Engineer: The surface this minibinder covers, on an ABC transporter from Actinomycetota, combines aromatic side chains with stretches of accessible backbone.

The target sequence: MNTDPDVVADGLRAWARGIYPLEAGVELLIRSCGGRFASSGMPWVQPGEDPGWWWVDVDQLSADNFAALSGGETRILSIAAALLGGTPVNLYDAIPGLDRDHAQLVLAALAHACGSHEHRGALVPDPEGRYRAVDGTRMRIRRLGSLYPWPRAE

The starting binder, 68 residues long: MKLRRKPKNKITLRDFKNQAEQILRNYGLYNPELFKELVKEFKEALDKSDGYIDFKEFVEDFIERQLR

Co-folded model of the target and the binder:
Amino acid sequence: MNTDPDVVADGLRAWARGIYPLEAGVELLIRSCGGRFASSGMPWVQPGEDPGWWWVDVDQLSADNFAALSGGETRILSIAAALLGGTPVNLYDAIPGLDRDHAQLVLAALAHACGSHEHRGALVPDPEGRYRAVDGTRMRIRRLGSLYPWPRAE
Amino acid sequence: MKLRRKPKNKITLRDFKNQAEQILRNYGLYNPELFKELVKEFKEALDKSDGYIDFKEFVEDFIERQLR
């Protein structure tokens, strides 16, 4: 079935929403290698019961399905599988072999899995803030941003 | 082609607890009683819901109610 890659990616993101390691694993699949690993042709990318629903069958993210892939591709998929709650990955083996592009994605995935991308708050001074510090300074809540944001596509 | 049932990716109580405690700590709002209240509200929402709870919206709504 040749489904629009953007539709598949949106479905996978919706499936993972709210569980940070699942979100990170899905983003890693979507962002690596031109999105090939998040396409409807992959054994781990599965349609749901309703149109537009997609999910990852993590049992299919395994060495049996990696035979035709490069070492770098296998490493990125092994890390994604671990984030998605599947087969554990040995970081000693997986991390040193990542090229710079994959390494940036893995760092962003780990920062995402920690929840650092959306839910970091801090009280900061703001003259129009609705909260007050002990010294009377007006404050507001500000998100601190991701510790390591996902790279932007150029 | 084999028949496939859509797995329901519902946030479990375990997943919720793992993520929610750290969020309260990051906002500087953590204490055991407040966390217990958050968990209780989540359990009640799960019992009433037909499936999915948006984790981000749920926790942010709770936090905003604590800051009034």
């Amino acid at each position: 079935m040749n489904t629009d890659p953007d539709v598949v990616a949106d479905g996978l993101r919706a499936w993972a929403r709210g569980i940070y390691p699942l979100e990170a694993g899905v983003e890693l699949l979507i962002r690596s290698c031109g999105g090939r690993f998040a396409s409807s042709g992959m054994p781990w990318v599965q349609p749901g019961e309703d149109p537009g629903w997609w999910w990852v069958d993590v049992d299919q993210l395994s060495a049996d399905n990696f035979a035709a892939l490069s070492g770098g591709e296998t490493r990125i998929l092994s890390i994604a599988a671990a984030l998605l709650g599947g087969t554990p990955v040995n970081l000693y083996d997986a991390i040193p072999g990542l090229d710079r592009d994959h390494a940036q994605l893995v760092l962003a995935a780990l920062a995402h899995a920690c929840g650092s991308h959306e839910h970091r708050g801090a009280l900061v001074p703001d003259p129009e803030g609705r909260y007050r510090a002990v010294d009377g300074t007006r404050m507001r809540i500000r998100r601190l941003g991701s510790l390591y944001p996902w790279p932007r596509a150029e | 082609m084999k028949l496939r049932r859509k797995p329901k990716n519902k946030i479990t109580l375990r997943d919720f607890k793992n993520q929610a405690e750290q969020i309260l700590r990051n906002y500087g709002l953590y204490n055991p009683e407040l966390f217990k209240e958050l968990v209780k509200e989540f359990k009640e929402a799960l019992d009433k819901s037909d499936g999915y709870i948006d984790f981000k919206e749920f926790v942010e709504d709770f936090i905003e109610r604590q800051l009034r």

How do they meet?

Analyst: The binder's N-terminal loop lies against target W15, W53 and W55. Its first and third helices cover target G18 to Y20 and reach toward H119, Y131 and I141. Structures and outcomes here are all computed predictions, so experiments might show something different.

Engineer: In the first trial, how would predicted binding shift if the binder took on K6R/N9R?

Analyst: It would likely weaken. In the binder's loop, K6 rests on target W53, while N9 lies against target W15 and hydrogen-bonds to its backbone. The variant has no reliable placement, so what the arginines do is unclear.

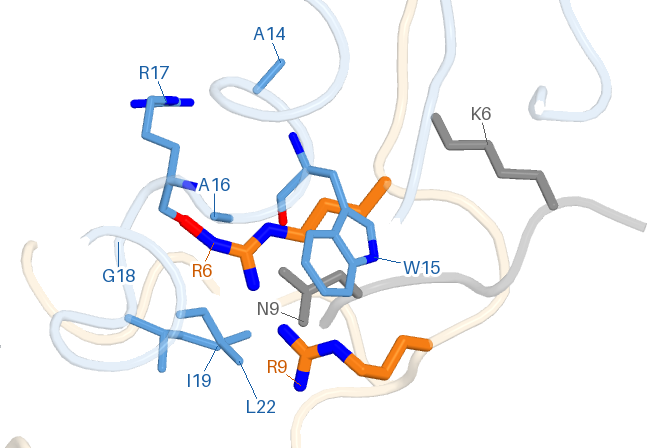
K6R/N9R near target W15, R17 and I19, with old side chains gray, new ones orange and target residues blue. Each close-up shows one of several predicted models, with close polar atoms joined by dashes; the description keeps to bonds found in a majority of the models.

Engineer: Would the binder be expected to bind better or worse after K6R/N9G/Q66R?

Analyst: Worse, by the prediction. Glycine removes the side chain that meets target W15 and may loosen the loop. Binder Q66, in the third helix, has no stable contact to lose. The new arrangement is uncertain, and no mutation can be singled out.

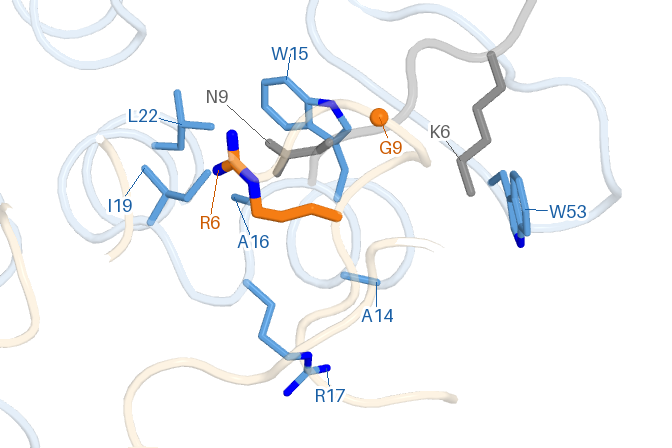
K6R/N9G overlaid on the earlier pose, near target W15 and W53.

Engineer: Tell me what F55R does to predicted affinity.

Analyst: It lowers it sharply. Binder F55, in the third helix, sits against target G18 and Y20. The variant cannot be placed with confidence, but a charged group probably substitutes poorly for that aromatic packing.

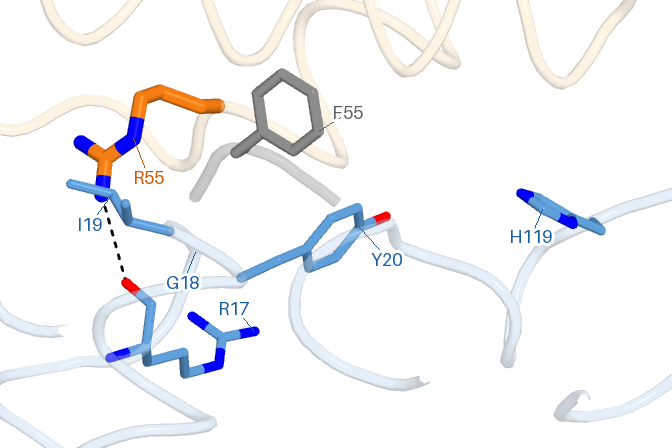
F55R beside target G18 and Y20.

Engineer: What outcome would you anticipate from R4W/K6R/N9M?

Analyst: A decline in predicted binding. Binder R4 only grazes target Q46, P47 and E49, while the other mutations replace the loop residues meeting target W53 and W15. With no dependable pose, the cause stays open.

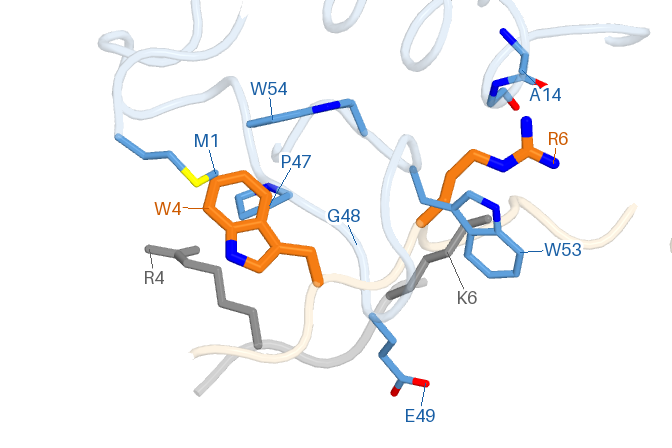
R4W/K6R overlaid on the earlier pose, near target P47, E49 and W53.

Engineer: Is the binder predicted to bind better with Q19V/R68Y?

Analyst: No, worse. Binder Q19, in the first helix, hydrogen-bonds to the backbone of target G18 and Y20, which valine's side chain cannot do. The binder's terminal R68 only brushes target R130. Lost hydrogen bonds are a plausible cause, though the mutations come together and the pose is unresolved.

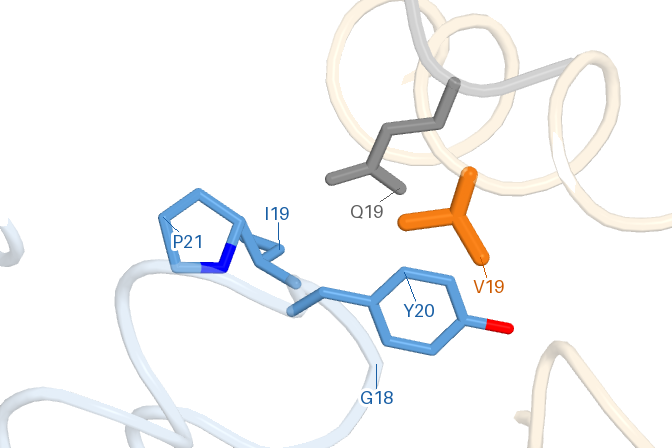
Q19V beside target G18 and Y20.

Engineer: How would modelled binding shift with N9I/Y27Q?

Analyst: It would likely weaken. Isoleucine removes the polar amide beside target W15, and glutamine replaces a first-helix ring lying on target G121 and I141. Either could matter, and no trustworthy pose emerges.

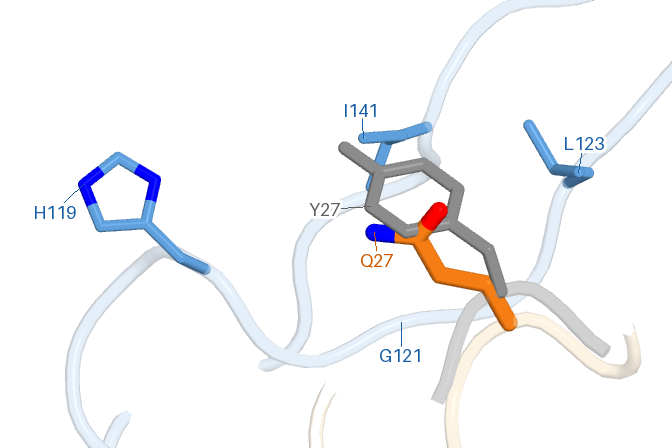
Y27Q near target G121 and I141.

Engineer: Should we expect better or worse binding after P7Y/D54E/R68W?

Analyst: Much worse, apparently. Binder P7 rests on target W55, whereas D54 and R68 only skim target R17 and R130, respectively. Losing proline's rigidity may unsettle the loop, but the new contacts are unknown.

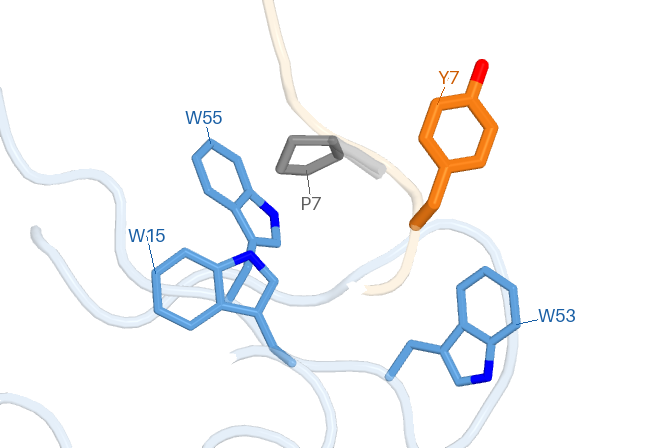
P7Y overlaid on the earlier pose, near target W15, W53 and W55.

Engineer: Tell me what K6W/P7V/E60K does to computed affinity.

Analyst: It lowers it. The loop residues touching target W53 and W55 both change, and the charge reverses at binder E60, a third-helix position without a lasting contact. The variant's placement is too uncertain to separate these effects.

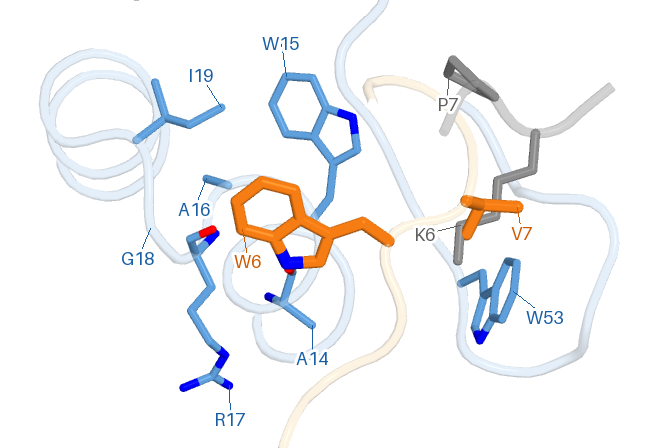
K6W/P7V overlaid on the earlier pose, near target W15 and W53.

Engineer: What would you anticipate from L38V/F55D?

Analyst: A steep decline in predicted binding. Binder L38, in the second helix, makes no regular target contact. Aspartate, like arginine earlier, puts a charge where binder F55 meets target G18 and Y20, a likely cost, though the pose is unreliable. The starting binder remains the best design so far.

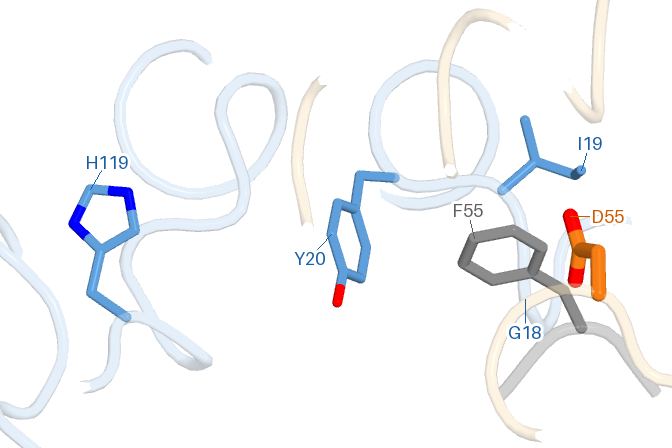
F55D beside target G18 and Y20.

Engineer: Is the binder expected to bind better with Q22N?

Analyst: Yes, better. Binder Q22, in the first helix, has no consistent contact, and the shorter asparagine just grazes target R120. So faint a contact hardly explains the gain. Q22N is carried forward.

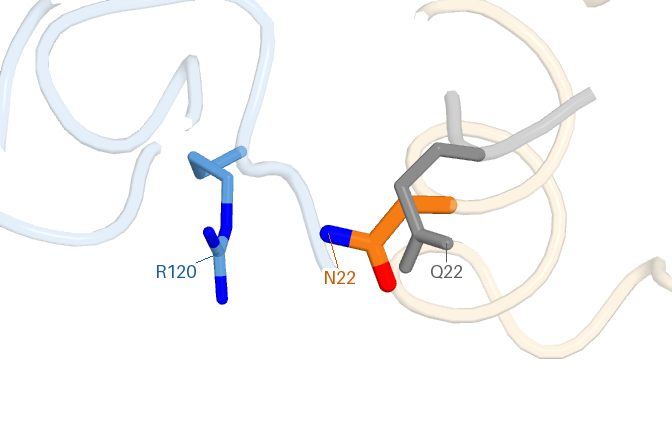
Q22N near target R120.

Engineer: On that background, how would predicted binding shift with N9R?

Analyst: It would likely weaken. Arginine keeps the packing against target W15 and adds target L22, but a backbone hydrogen bond between binder Y27 and target G121 disappears. That distant loss may outweigh the local gain.

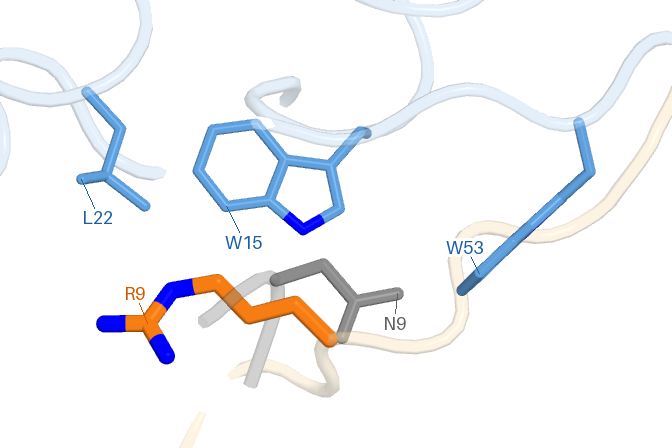
N9R near target W15, L22 and W53.

Engineer: Would modelled binding be better or worse after Q19L?

Analyst: Far worse. Leucine is close to glutamine in size, but its side chain cannot hydrogen-bond to the backbone of target G18 and Y20. No convincing pose remains, and this lone mutation suggests the amide matters.

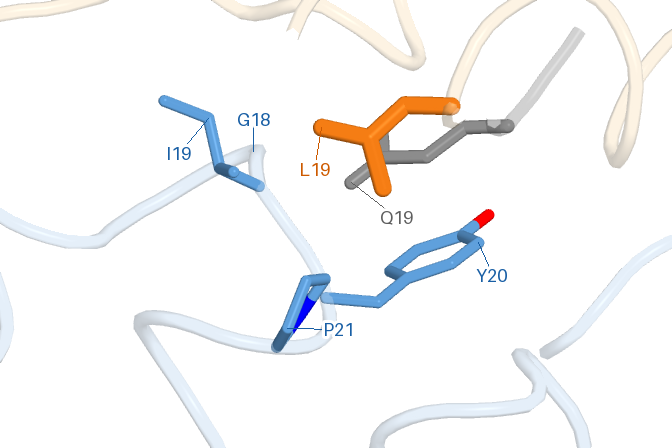
Q19L beside target G18 and Y20.

Engineer: Tell me what K6R/N9R/D15L does to predicted affinity.

Analyst: It raises it. Binder K6 has no stable contact in the Q22N design, whereas R6 lies on target W53. Binder R9 hydrogen-bonds to the backbone of target W15 and R17. In the first helix, D15 only brushes target I19, while leucine settles against I19 and P21, a nonpolar patch that plausibly suits it.

The binder also shifts, bringing P7 onto target W15, W53 and W55, while F55 loses its packing on target G18 and Y20, and K56 on target E118. Since K6R/N9R fared worse on the starting binder, the arginines seem to depend on their context. All three mutations are carried forward.

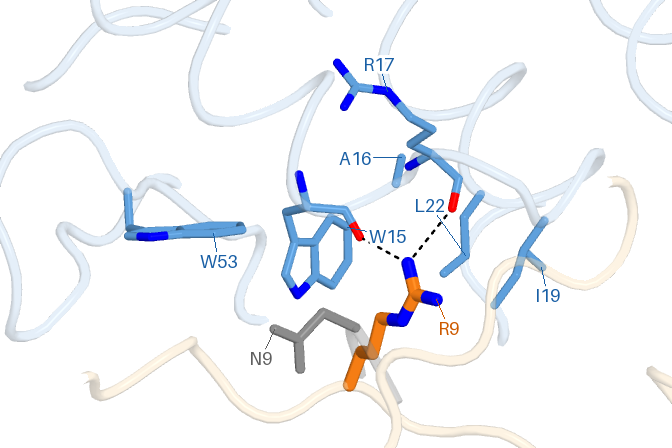
N9R near target W15, R17 and I19.

Engineer: What outcome would you anticipate from R9E/Y52F/K56W?

Analyst: A large decline in predicted binding. Glutamate loses the contacts of binder R9, including its hydrogen bonds, and F52 loses the packing that loop residue Y52 has on target W15 and W53. Binder W56 keeps a backbone bond to target G18 but trades target H119 for Y20. The binder moves, taking R6 and P7 off target W53, and new contacts from its R4 and R5 apparently fail to compensate.

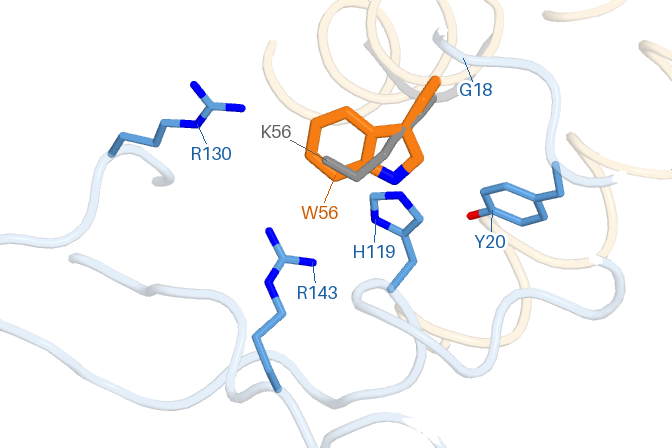
K56W near target G18, Y20 and H119.

Engineer: Is the binder predicted to bind better with Q19F?

Analyst: No, worse. Phenylalanine still lies against target Y20, but the hydrogen bonds to the G18 and Y20 backbone vanish, and binder L15 loses target I19. Packing alone seems insufficient here.

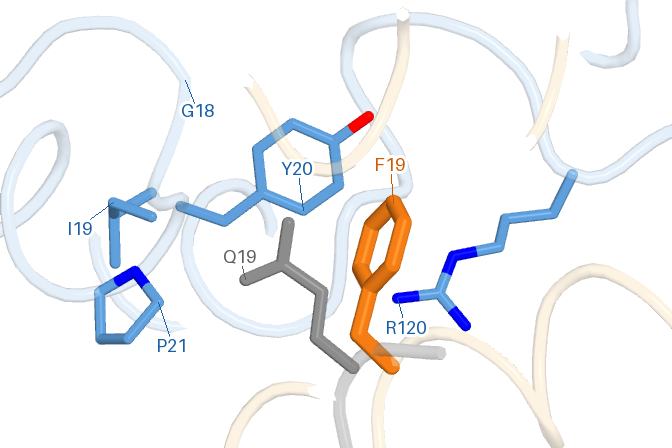
Q19F beside target G18, I19 and Y20.

Engineer: How would computed binding shift with P7F/R9M/Q19Y?

Analyst: It would probably weaken greatly. These mutations replace the proline among the target's tryptophans and the side chains bonding to its backbone at W15, R17, G18 and Y20. The resulting pose is uncertain, as is each mutation's share.

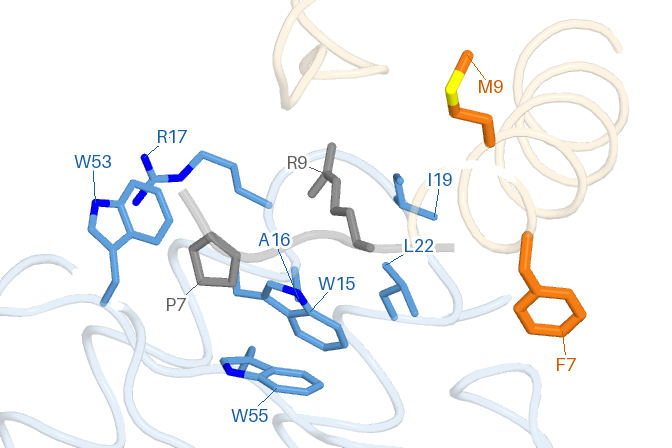
P7F/R9M overlaid on the earlier pose, near target W15, W53 and W55.

Engineer: Would you expect better or worse binding after R4Y/Q19T?

Analyst: Much worse, by the prediction. Binder R4 only skims target D50 and W53. Threonine is polar but may be too short to reproduce glutamine's bonds to target G18 and Y20. That is tentative, given paired mutations and no reliable placement.

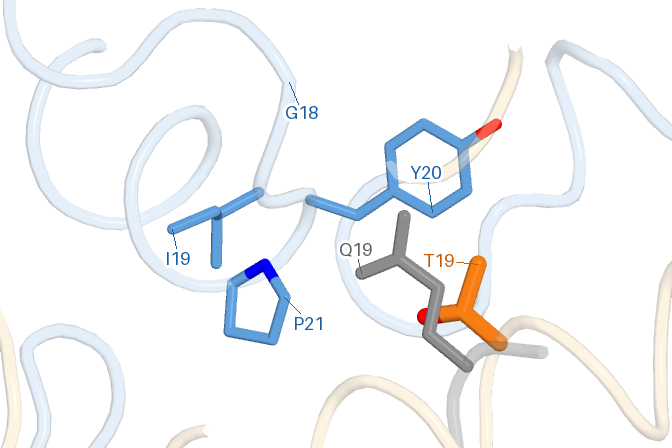
Q19T beside target G18 and Y20.

Engineer: Tell me what Y52D/Q66K does to modelled affinity.

Analyst: It raises it. Aspartate gives up tyrosine's packing on target W15 and W53, and binder position 66 has no lasting contact before or after. Elsewhere, binder R6 gains a hydrogen bond to the backbone of target A14. The loop may settle better, but the contacts don't establish why. Both mutations are kept.

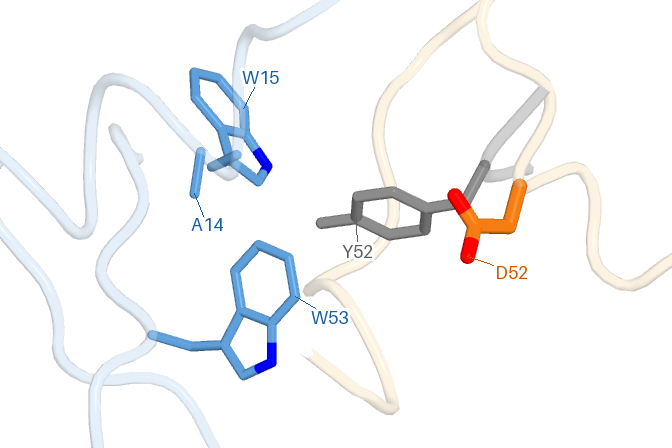
Y52D near target A14, W15 and W53.

Engineer: Which design comes out best overall?

Analyst: The one carrying K6R/N9R/D15L/Q22N/Y52D/Q66K. It is predicted to bind far better than the start, with a confidently modelled interface.

Its sequence: MKLRRRPKRKITLRLFKNQAENILRNYGLYNPELFKELVKEFKEALDKSDGDIDFKEFVEDFIERKLR

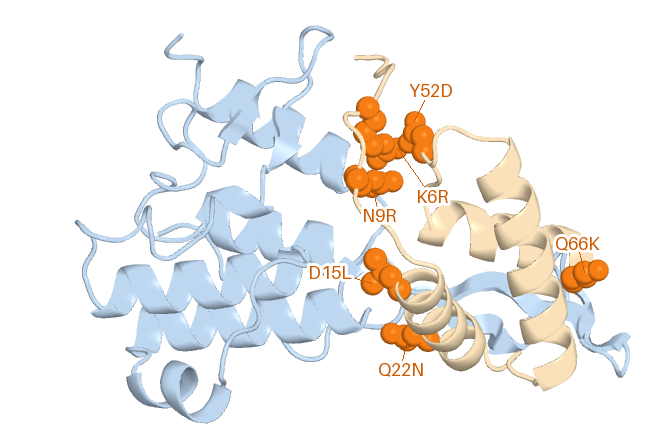
The whole final complex, with the target pale blue, the binder pale orange and side chains that differ from the start as orange spheres.

Engineer: What does this target want from a binder?

Analyst: The predictions favor long polar side chains that reach its backbone, surrounded by nonpolar packing. Binder R6 and R9 bond to the target backbone from A14 to R17, and Q19 to G18 and Y20. Proline at binder position 7 fits against the target's tryptophans, and leucine at 15 covers target I19 and P21. Farther along, binder Y27 and L67 meet target L123, while N22 now bonds to the backbone of target C114. Position 55 appears to suit phenylalanine, which ends up on target I19.

The predictions disfavor replacing binder Q19 or putting a charge at position 55, and every trial replacing P7 fares worse, though always alongside other mutations. The loop arginines are favored only in designs that also carry L15, so they are best treated as a set.